The target is a small phosphopantetheine-containing protein from Bacillota. Its site is a largely helical surface with adjoining loops, where nonpolar side chains lie among polar and charged ones. The binder is an antibody Fv with a heavy and a light chain. All structures and binding effects here are computed rather than measured, so they may be mistaken.

Target sequence: MDSVKIIRNFINENLITFNEDAAFTDEDDIFKLGFVNSLFAMKLLTFIENEFNIKVENEEMELSNFNSVSNIVGFIDRKIKNN

Starting design: VH: EVQLVESGGGLVQPGGSLRLSCAASGFPYSISITNWVRQAPGKGLEWVGEILIMSPEDTTHYAESVKGRFTISRDDSKNSLYLQMNSLKTEDTAVYYCARFYLDRDSGSRQWIYFFPWGQGTTVTVSS VL: DIVMTQTPLSLSVTPGQPASISCKSSQSFDHGNGPLSINWVLQKPGQSPQRLIYEVSNRDSGVPDRFSGSGSGTDFTLKISRVEAEDVGVYYCMQDLAGLTFGQGTKLEIK

Co-folded model of the target and the binder:
Amino acid sequence: MDSVKIIRNFINENLITFNEDAAFTDEDDIFKLGFVNSLFAMKLLTFIENEFNIKVENEEMELSNFNSVSNIVGFIDRKIKNN
Amino acid sequence: EVQLVESGGGLVQPGGSLRLSCAASGFPYSISITNWVRQAPGKGLEWVGEILIMSPEDTTHYAESVKGRFTISRDDSKNSLYLQMNSLKTEDTAVYYCARFYLDRDSGSRQWIYFFPWGQGTTVTVSS
Amino acid sequence: DIVMTQTPLSLSVTPGQPASISCKSSQSFDHGNGPLSINWVLQKPGQSPQRLIYEVSNRDSGVPDRFSGSGSGTDFTLKISRVEAEDVGVYYCMQDLAGLTFGQGTKLEIK
């Protein structure tokens, strides 16, 4: 399944509110909008490494890589292609 | 493992201000979330707030009981965080801990290791 | 706000006997990864708190296997299969989904 669907599903499983109307676009900043908690950043890192079999370097741990579906998928795609 | 040391506690009058520090040693080059947690004399643990350290900017959140009075910040040049406490009340009397969630990677594996160290605490007393 | 309620608030246990601590939340943690937000923290006398269990049932590094965590929904449990003298202190359940919220604490003493 494509990376976009996988990442959307993971974010939906980690929303800090479980209302039906917690809709976000692939470009929305999920941290700034308050849809996920701060600990989610760590959960996301471990999830993407395991799911996509990639290694995230310490220098790559920037909010701009992980703050939206589009940015997360873009990061994953870059890591897969550079390996 | 990261070691945390709080400092800056003391005696202060109601309405006063105090700044606590949380110094880290052995801090890995990764994201982290530092929480301030307090414990009033003879009472349980109460969350005060957090700072998510992640480039390019940090994100903070606070307990409702301290919002607008307390501010968490980072010294850009140091492994130190601050809790600025303003408009202090007698109910703010407590031991204040910093506790940090962080990830560190085992050098020989692909697995992140989750850590949650706590400092030793620093005592704040707010009384007339 | 999520309220975490522990029972009992105090335990007195003969060494070698089991102990069990219950934690109930005011909100269900069944949605999504909510159940994975429950932790147990121990504060030994005169010491800082230390995490024992994260994500309901995972022991932190160096935590003896006599400690186990379980639960789902609103109900979570910490068990100590055989209490030792070094286990004295105050045990807190903690949620980390929406800020940190602690139970009132359970004081464990040796009889």
């Amino acid at each position: 399944m494509d990376s976009v669907k996988i990442i959307r599903n993971f974010i939906n499983e980690n929303l800090i509110t479980f209302n039906e109307d917690a809709a976000f676009t692939d470009e929305d900043d999920i941290f700034k909008l308050g849809f996920v908690n701060s600990l989610f950043a760590m959960k996301l890192l471990t999830f993407i490494e395991n799911e996509f079999n990639i290694k995230v370097e310490n220098e790559e741990m920037e909010l701009s890589n992980f703050n939206s579906v589009s940015n997360i998928v873009g990061f994953i795609d870059r890591k897969i292609k550079n390996n | 493992e990261v070691q945390l040391v709080e400092s800056g506690g003391g005696l202060v009058q109601p309405g006063g201000s105090l700044r606590l520090s949380c110094a880290a040693s052995g801090f890995p080059y990764s994201i982290s979330i530092t929480n301030w947690v307090r414990q009033a004399p003879g009472k349980g643990l109460e969350w005060v707030g957090e700072i998510l350290i992640m480039s390019p900017e940090d994100t903070t959140h606070y307990a409702e009981s301290v919002k607008g009075r307390f501010t968490i910040s980072r010294d850009d040049s140091k492994n130190s965080l601050y809790l600025q406490m303003n408009s202090l009340k007698t109910e703010d009397t407590a031991v204040y801990y910093c506790a940090r969630f962080y990830l560190d990677r085992d050098s020989g594996s692909r697995q992140w290791i989750y850590f949650f160290p706590w400092g030793q605490g620093t005592t704040v007393t707010v009384s007339s | 706000d999520i309220v975490m309620t522990q029972t009992p608030l105090s335990l007195s246990v003969t060494p070698g006997q089991p102990a069990s601590i219950s934690c109930k939340s005011s909100q269900s943690f069944d949605h999504g990864n909510g159940p994975l937000s429950i932790n147990w923290v121990l504060q030994k006398p005169g010491q800082s708190p230390q995490r024992l269990i994260y994500e309901v049932s995972n022991r932190d590094s160096g935590v003896p296997d006599r400690f186990s965590g379980s639960g789902s929904g609103t109900d979570f449990t910490l068990k100590i299969s055989r209490v030792e003298a070094e286990d004295v202190g105050v045990y807190y359940c903690m949620q980390d989904l929406a800020g940190l919220t602690f139970g009132q604490g359970t004081k464990l003493e040796i009889k």

Numbering runs sequentially along each chain. Binder residues are marked heavy or light, and unmarked ones belong to the target. At the start, the heavy chain covers the helix from Ser38 to Glu49 and the stretch around Met61, while the light chain reaches Glu13, Phe18 and Asn37. Each edit is made on the working design, the best one so far.

The first design changes heavy isoleucine 33 to arginine, and the predicted result is a far looser binder. In CDR-H1, the isoleucine rests against Ser38, Leu39 and Met42, whereas arginine only grazes Ser38. The binder shifts, losing contacts with Met61 and the hydrogen bond from heavy Glu50 to Ser38. A long, charged side chain seems ill suited to this mostly nonpolar spot.

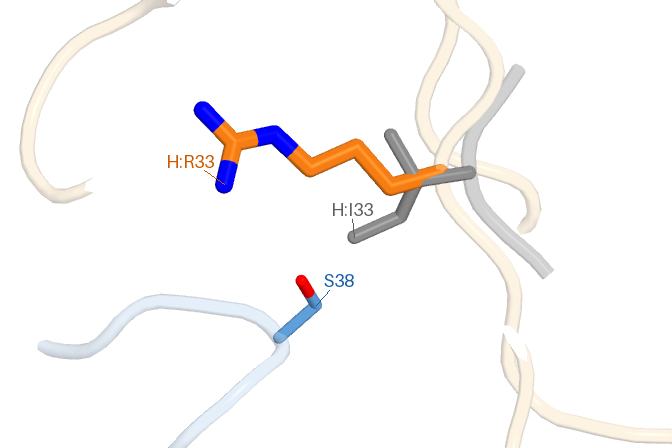
Heavy isoleucine 33 to arginine beside target Ser38, with the old binder overlaid on the new pose, the old side chain gray, the new one orange and the target blue. Only one of the repeated predictions is pictured each time, with dashes for its possible hydrogen bonds; some don't hold up in repeat predictions, and the text doesn't count them.

Once heavy isoleucine 33 is changed to proline instead, the binder is expected to grip more loosely than the working design. Proline still meets Ser38 and Leu39 but misses Met42, and heavy Met54 leaves Glu62 and Phe66. Being nonpolar is apparently not enough, since the position may also need isoleucine's reach or a less constrained backbone.

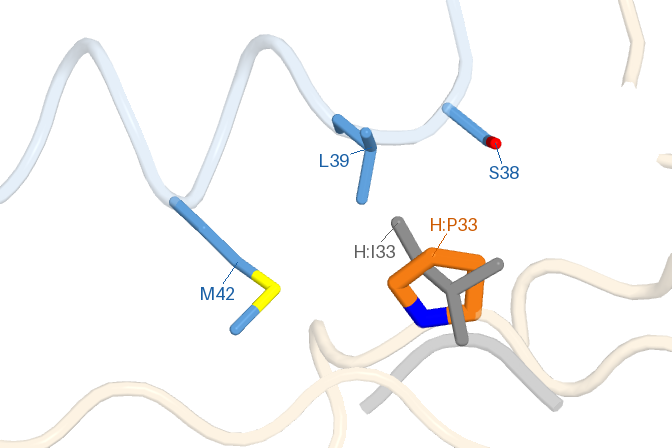
Heavy isoleucine 33 to proline, with target Ser38, Leu39 and Met42.

Next is light aspartate 96 to isoleucine, for which predicted binding worsens. This CDR-L3 position keeps its backbone hydrogen bond to Asn37 and its contact with Leu39. The losses lie elsewhere: heavy Ser30 leaves Met61, and heavy Tyr114 stops hydrogen bonding to Thr46. The local contacts do not explain the result.

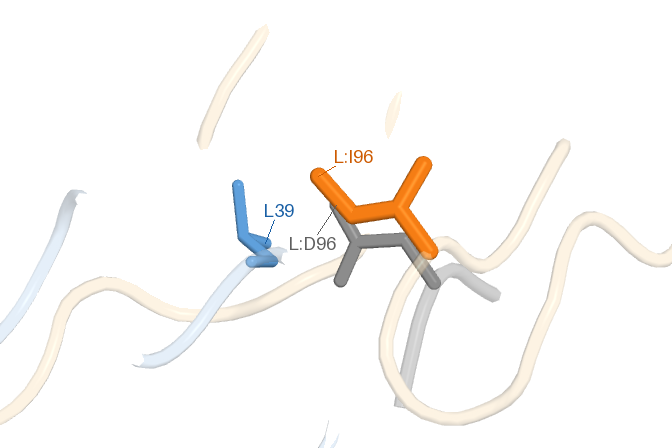
Light aspartate 96 to isoleucine, with target Leu39.

The computed read on heavy glutamate 50 to histidine is a probable loss in affinity. Both side chains hydrogen bond to Ser38 from CDR-H2, so the contacts offer no clear cause. A carboxylate may simply be the better partner for the serine.

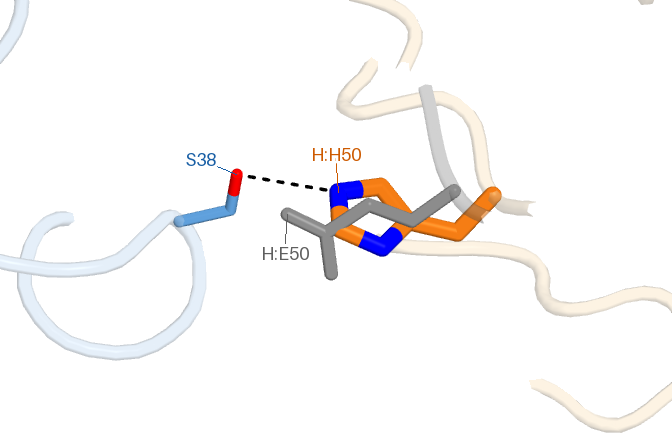
Heavy glutamate 50 to histidine, with target Ser38.

With heavy leucine 52 to phenylalanine, predicted affinity improves over the working design. Leucine at this CDR-H2 position touches only Ser38, while the ring also reaches Phe31 and Ala41. Heavy Met54 picks up Met61, and heavy Tyr114 picks up Met42. The broad, flat side chain probably covers nonpolar surface that leucine leaves open. This edit is carried forward.

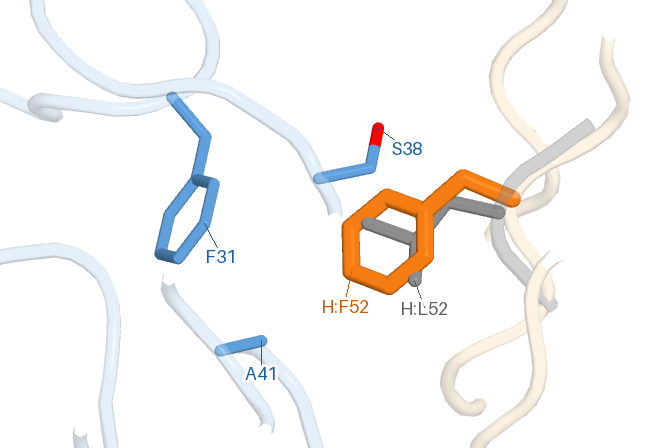
Heavy leucine 52 to phenylalanine, with target Phe31, Ser38 and Ala41.

Changing heavy phenylalanine 101 to tyrosine gives a binder modelled as looser than the working design. Either ring lies on Leu39 and Met42, and its loop, CDR-H3, even gains contacts. In CDR-H1, however, heavy Ser30 loses Asn58 and Met61, and heavy Ile31 loses Ala41. Making room for the hydroxyl may unsettle the neighboring loop.

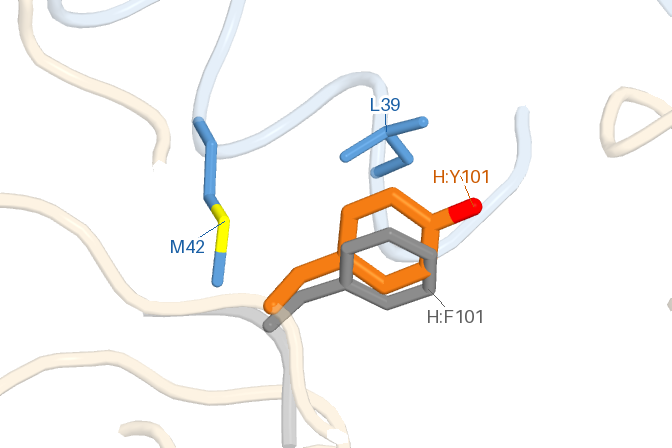
Heavy phenylalanine 101 to tyrosine, with target Leu39 and Met42.

Once heavy isoleucine 31 is changed to arginine, the predicted grip is far weaker. The isoleucine sits against Ala41, Met42 and Leu45, a nonpolar patch on the helix. Arginine instead hydrogen bonds to Asn58 and lies along Met61, both of which heavy Ser30 gives up. The new contacts apparently cannot repay the loss of that patch.

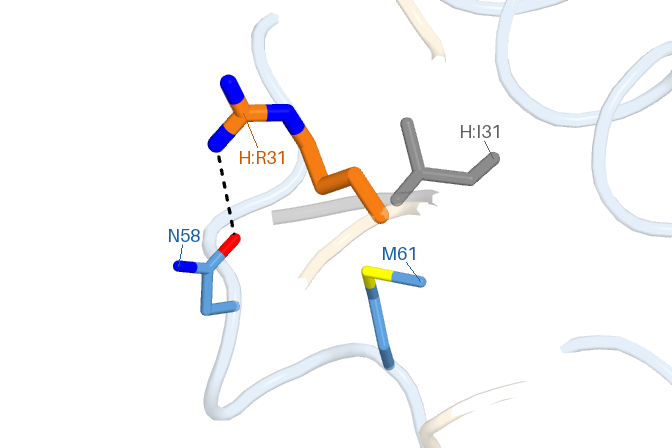
Heavy isoleucine 31 to arginine, with target Asn58 and Met61 and the old binder overlaid on the new pose.

For light leucine 36 to phenylalanine, computed binding worsens. Either residue only brushes Lys43, but elsewhere in CDR-L1, light His31 and light Asn33 lose hydrogen bonds to Asn12 and Asn14, respectively. Light Ile2 also leaves Phe18. The larger ring may distort the loop while offering the target nothing new.

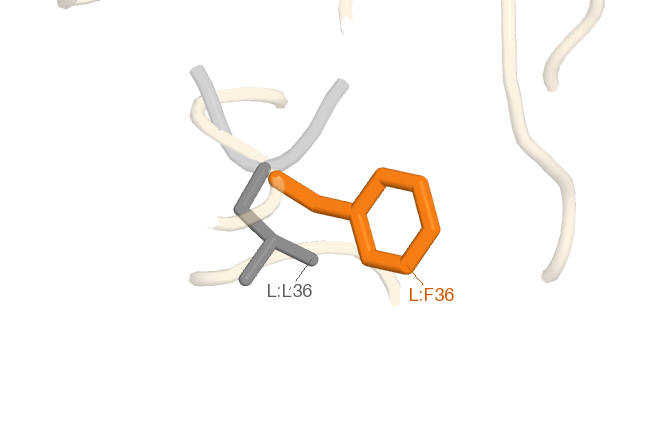
Light leucine 36 to phenylalanine, with no target residue near enough to show.

The prediction for light glycine 34 to aspartate is a probable drop in affinity. Glycine makes a glancing contact with Glu13, and aspartate finds no lasting partner. Light Ile2 and light Gln27 lose Phe18, although light His31 gains it. Repulsion from Glu13 could contribute, as could the loss of glycine's backbone freedom.

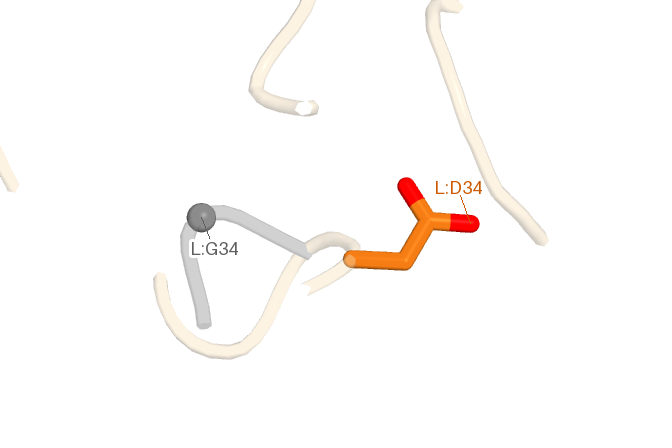
Light glycine 34 to aspartate, with the old binder overlaid on the new pose and no target residue near enough to show.

With heavy phenylalanine 101 to glutamate, modelled affinity falls far below the working design's. The ring's packing against Leu39 and Met42 dwindles to marginal contact, and a charge beside these greasy residues is probably costly. Together with the tyrosine result, this suggests a position that dislikes added polarity, and charge most of all.

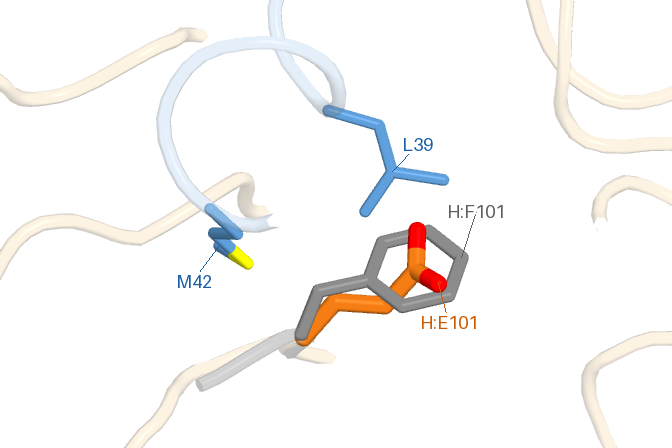
Heavy phenylalanine 101 to glutamate, with target Leu39 and Met42.

Changing heavy phenylalanine 52 to tyrosine yields a binder predicted to be far looser. The ring still meets Phe31, Ser38 and Ala41, though heavy Met54 loses Met61 and heavy Ser30 loses its bond to the Asn58 backbone. These changes hardly explain so large a drop. Perhaps the hydroxyl is crowded, or buried without a partner.

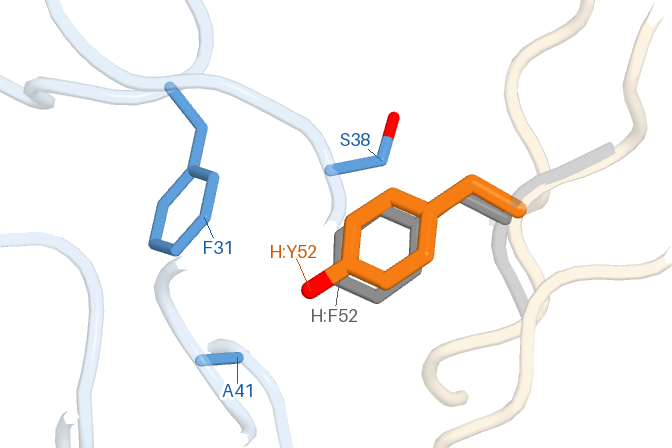
Heavy phenylalanine 52 to tyrosine, with target Phe31, Ser38 and Ala41.

Once heavy arginine 105 is changed to lysine, the binder is expected to hold the target less tightly. From CDR-H3, arginine forms a salt bridge with Glu49 and a hydrogen bond to the Val56 backbone, despite the like charge of nearby Lys55. Lysine makes neither bond and only skims Glu49 and Lys55. Arginine's length and forked hydrogen-bonding tip seem to matter beyond its charge.

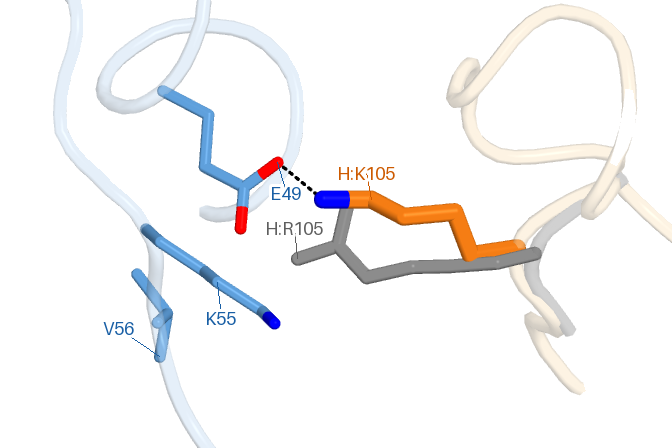
Heavy arginine 105 to lysine, with target Glu49, Lys55 and Val56.

Next is light asparagine 33 to glycine, for which predicted binding improves. Asparagine bonds backbone to backbone with Glu13 and also hydrogen bonds to Asn14. Glycine gives up Asn14, keeps Glu13 and adds a backbone bond with Leu15, while light His31 trades Asn12 for Asn19 and Glu20. Without a side chain, the loop can probably lie closer along the target's backbone. The edit joins the working design.

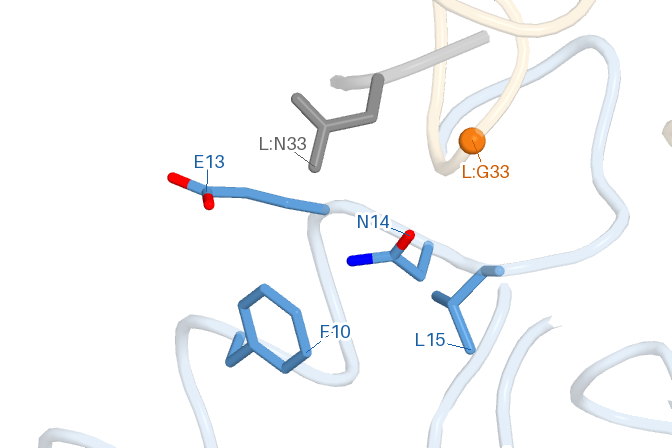
Light asparagine 33 to glycine, with target Phe10, Glu13, Asn14 and Leu15.

The computed read on light phenylalanine 29 to leucine is a likely loss in affinity. The CDR-L1 ring leans on Phe18, whereas leucine has no stable contact with the target. Light Ile2 and light Gln27 lose Phe18 too, suggesting that the ring helps organize the cluster around it.

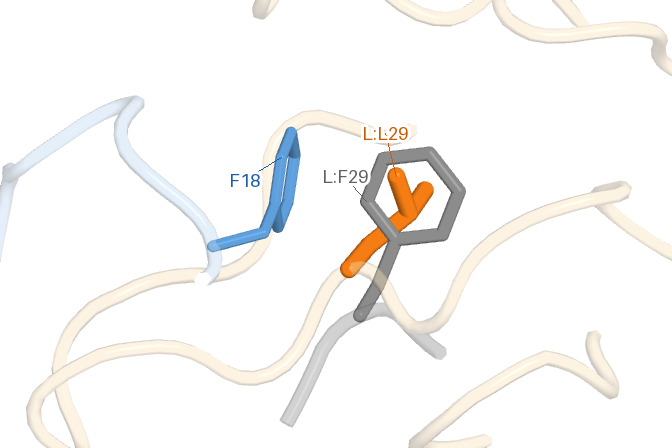
Light phenylalanine 29 to leucine, with target Phe18.

With light glycine 33 to arginine, predicted affinity is greatly diminished. Arginine lies against Glu13 without forming a salt bridge, and the backbone bonds to Glu13 and Leu15 disappear. Across glycine, asparagine and arginine, the outcome seems to follow how well the backbones pair.

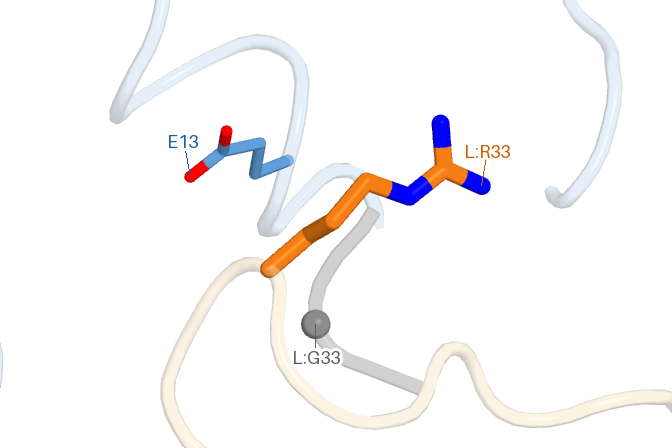
Light glycine 33 to arginine, with target Glu13 and the old binder overlaid on the new pose.

Changing heavy isoleucine 31 to aspartate gives a binder modelled as far looser than the working design. Aspartate abandons Ala41, Met42 and Leu45 for Met61, and heavy Phe52 loses Phe31. Both charges now fare badly here, which points to the loss of nonpolar packing as the shared cause.

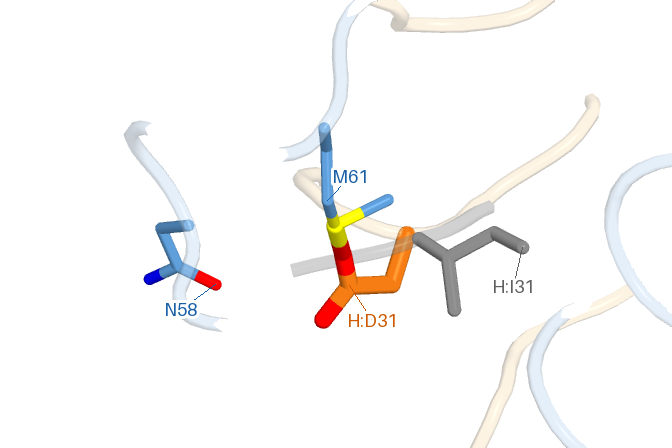
Heavy isoleucine 31 to aspartate, with target Asn58 and Met61 and the old binder overlaid on the new pose.

Once heavy tryptophan 112 is changed to leucine, the binder is predicted to grip more tightly. In CDR-H3, tryptophan touches Thr46, Glu49 and Met61 and hydrogen bonds to Glu49. Leucine gives up that bond and Met61 but settles along Leu45, Thr46 and Glu49. Heavy Ile31 cedes Leu45, heavy Leu103 reaches Met61, and heavy Ser30 rearranges its bonding to Asn58. The smaller side chain may let the loops seat better on the helix. This edit is kept.

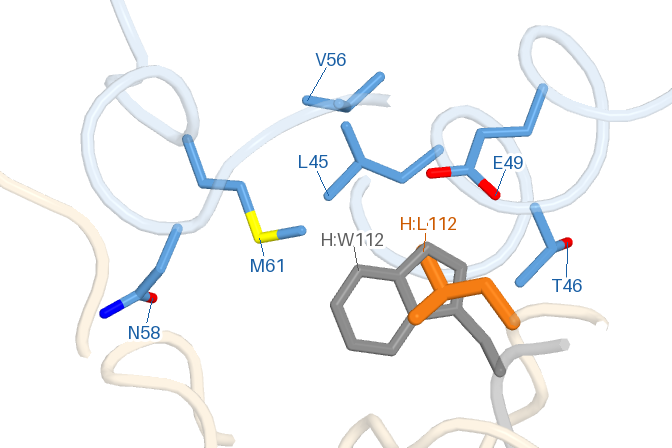
Heavy tryptophan 112 to leucine, with target Leu45, Thr46, Glu49, Val56, Asn58 and Met61.

The best design overall combines heavy leucine 52 to phenylalanine, light asparagine 33 to glycine and heavy tryptophan 112 to leucine. It is predicted to bind far better than the start, and its interface is modelled with confidence.

Final design: VH: EVQLVESGGGLVQPGGSLRLSCAASGFPYSISITNWVRQAPGKGLEWVGEIFIMSPEDTTHYAESVKGRFTISRDDSKNSLYLQMNSLKTEDTAVYYCARFYLDRDSGSRQLIYFFPWGQGTTVTVSS VL: DIVMTQTPLSLSVTPGQPASISCKSSQSFDHGGGPLSINWVLQKPGQSPQRLIYEVSNRDSGVPDRFSGSGSGTDFTLKISRVEAEDVGVYYCMQDLAGLTFGQGTKLEIK

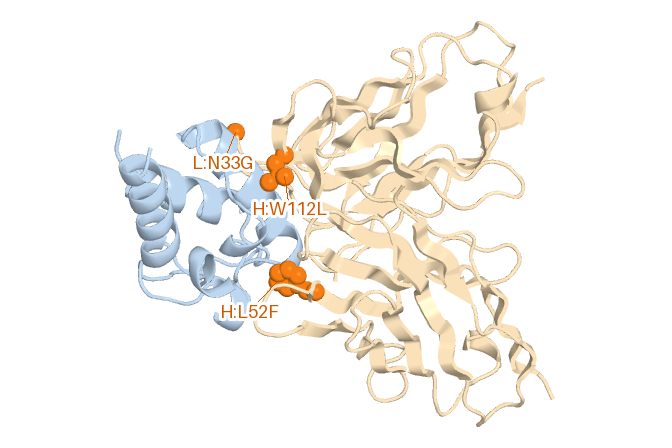
The final complex, with the target pale blue, the binder pale orange and the side chains that differ from the start as orange spheres.

For this target, the predictions favor a closely fitted nonpolar cover over the helix around Leu39 and Met42. That means isoleucine at heavy 31 and 33, phenylalanine at heavy 52 and 101, and leucine at heavy 112, with heavy Met54 and heavy Leu103 extending the cover to Met61. Size is a local matter, as heavy 52 gains from a larger side chain and heavy 112 from a smaller one.

Around that core, they favor glutamate at heavy 50 for Ser38, arginine at heavy 105 for Glu49, and aspartate at light 96, which forms a salt bridge with Lys43 in the final model. Light Leu97 covers Ile16 and Phe18. In CDR-L1 they favor glycine at light 33 and 34, phenylalanine at light 29 and leucine at light 36. None of these CDR-L1 residues is among the final model's firm contacts, so their value may lie partly in shaping the loop.

The predictions weigh heavily against charge at heavy 31, 33 or 101, tyrosine at heavy 52 and arginine at light 33. They also disfavor tyrosine at heavy 101 and lysine at heavy 105, so even a conservative edit needs to preserve the fit that the position has with the target.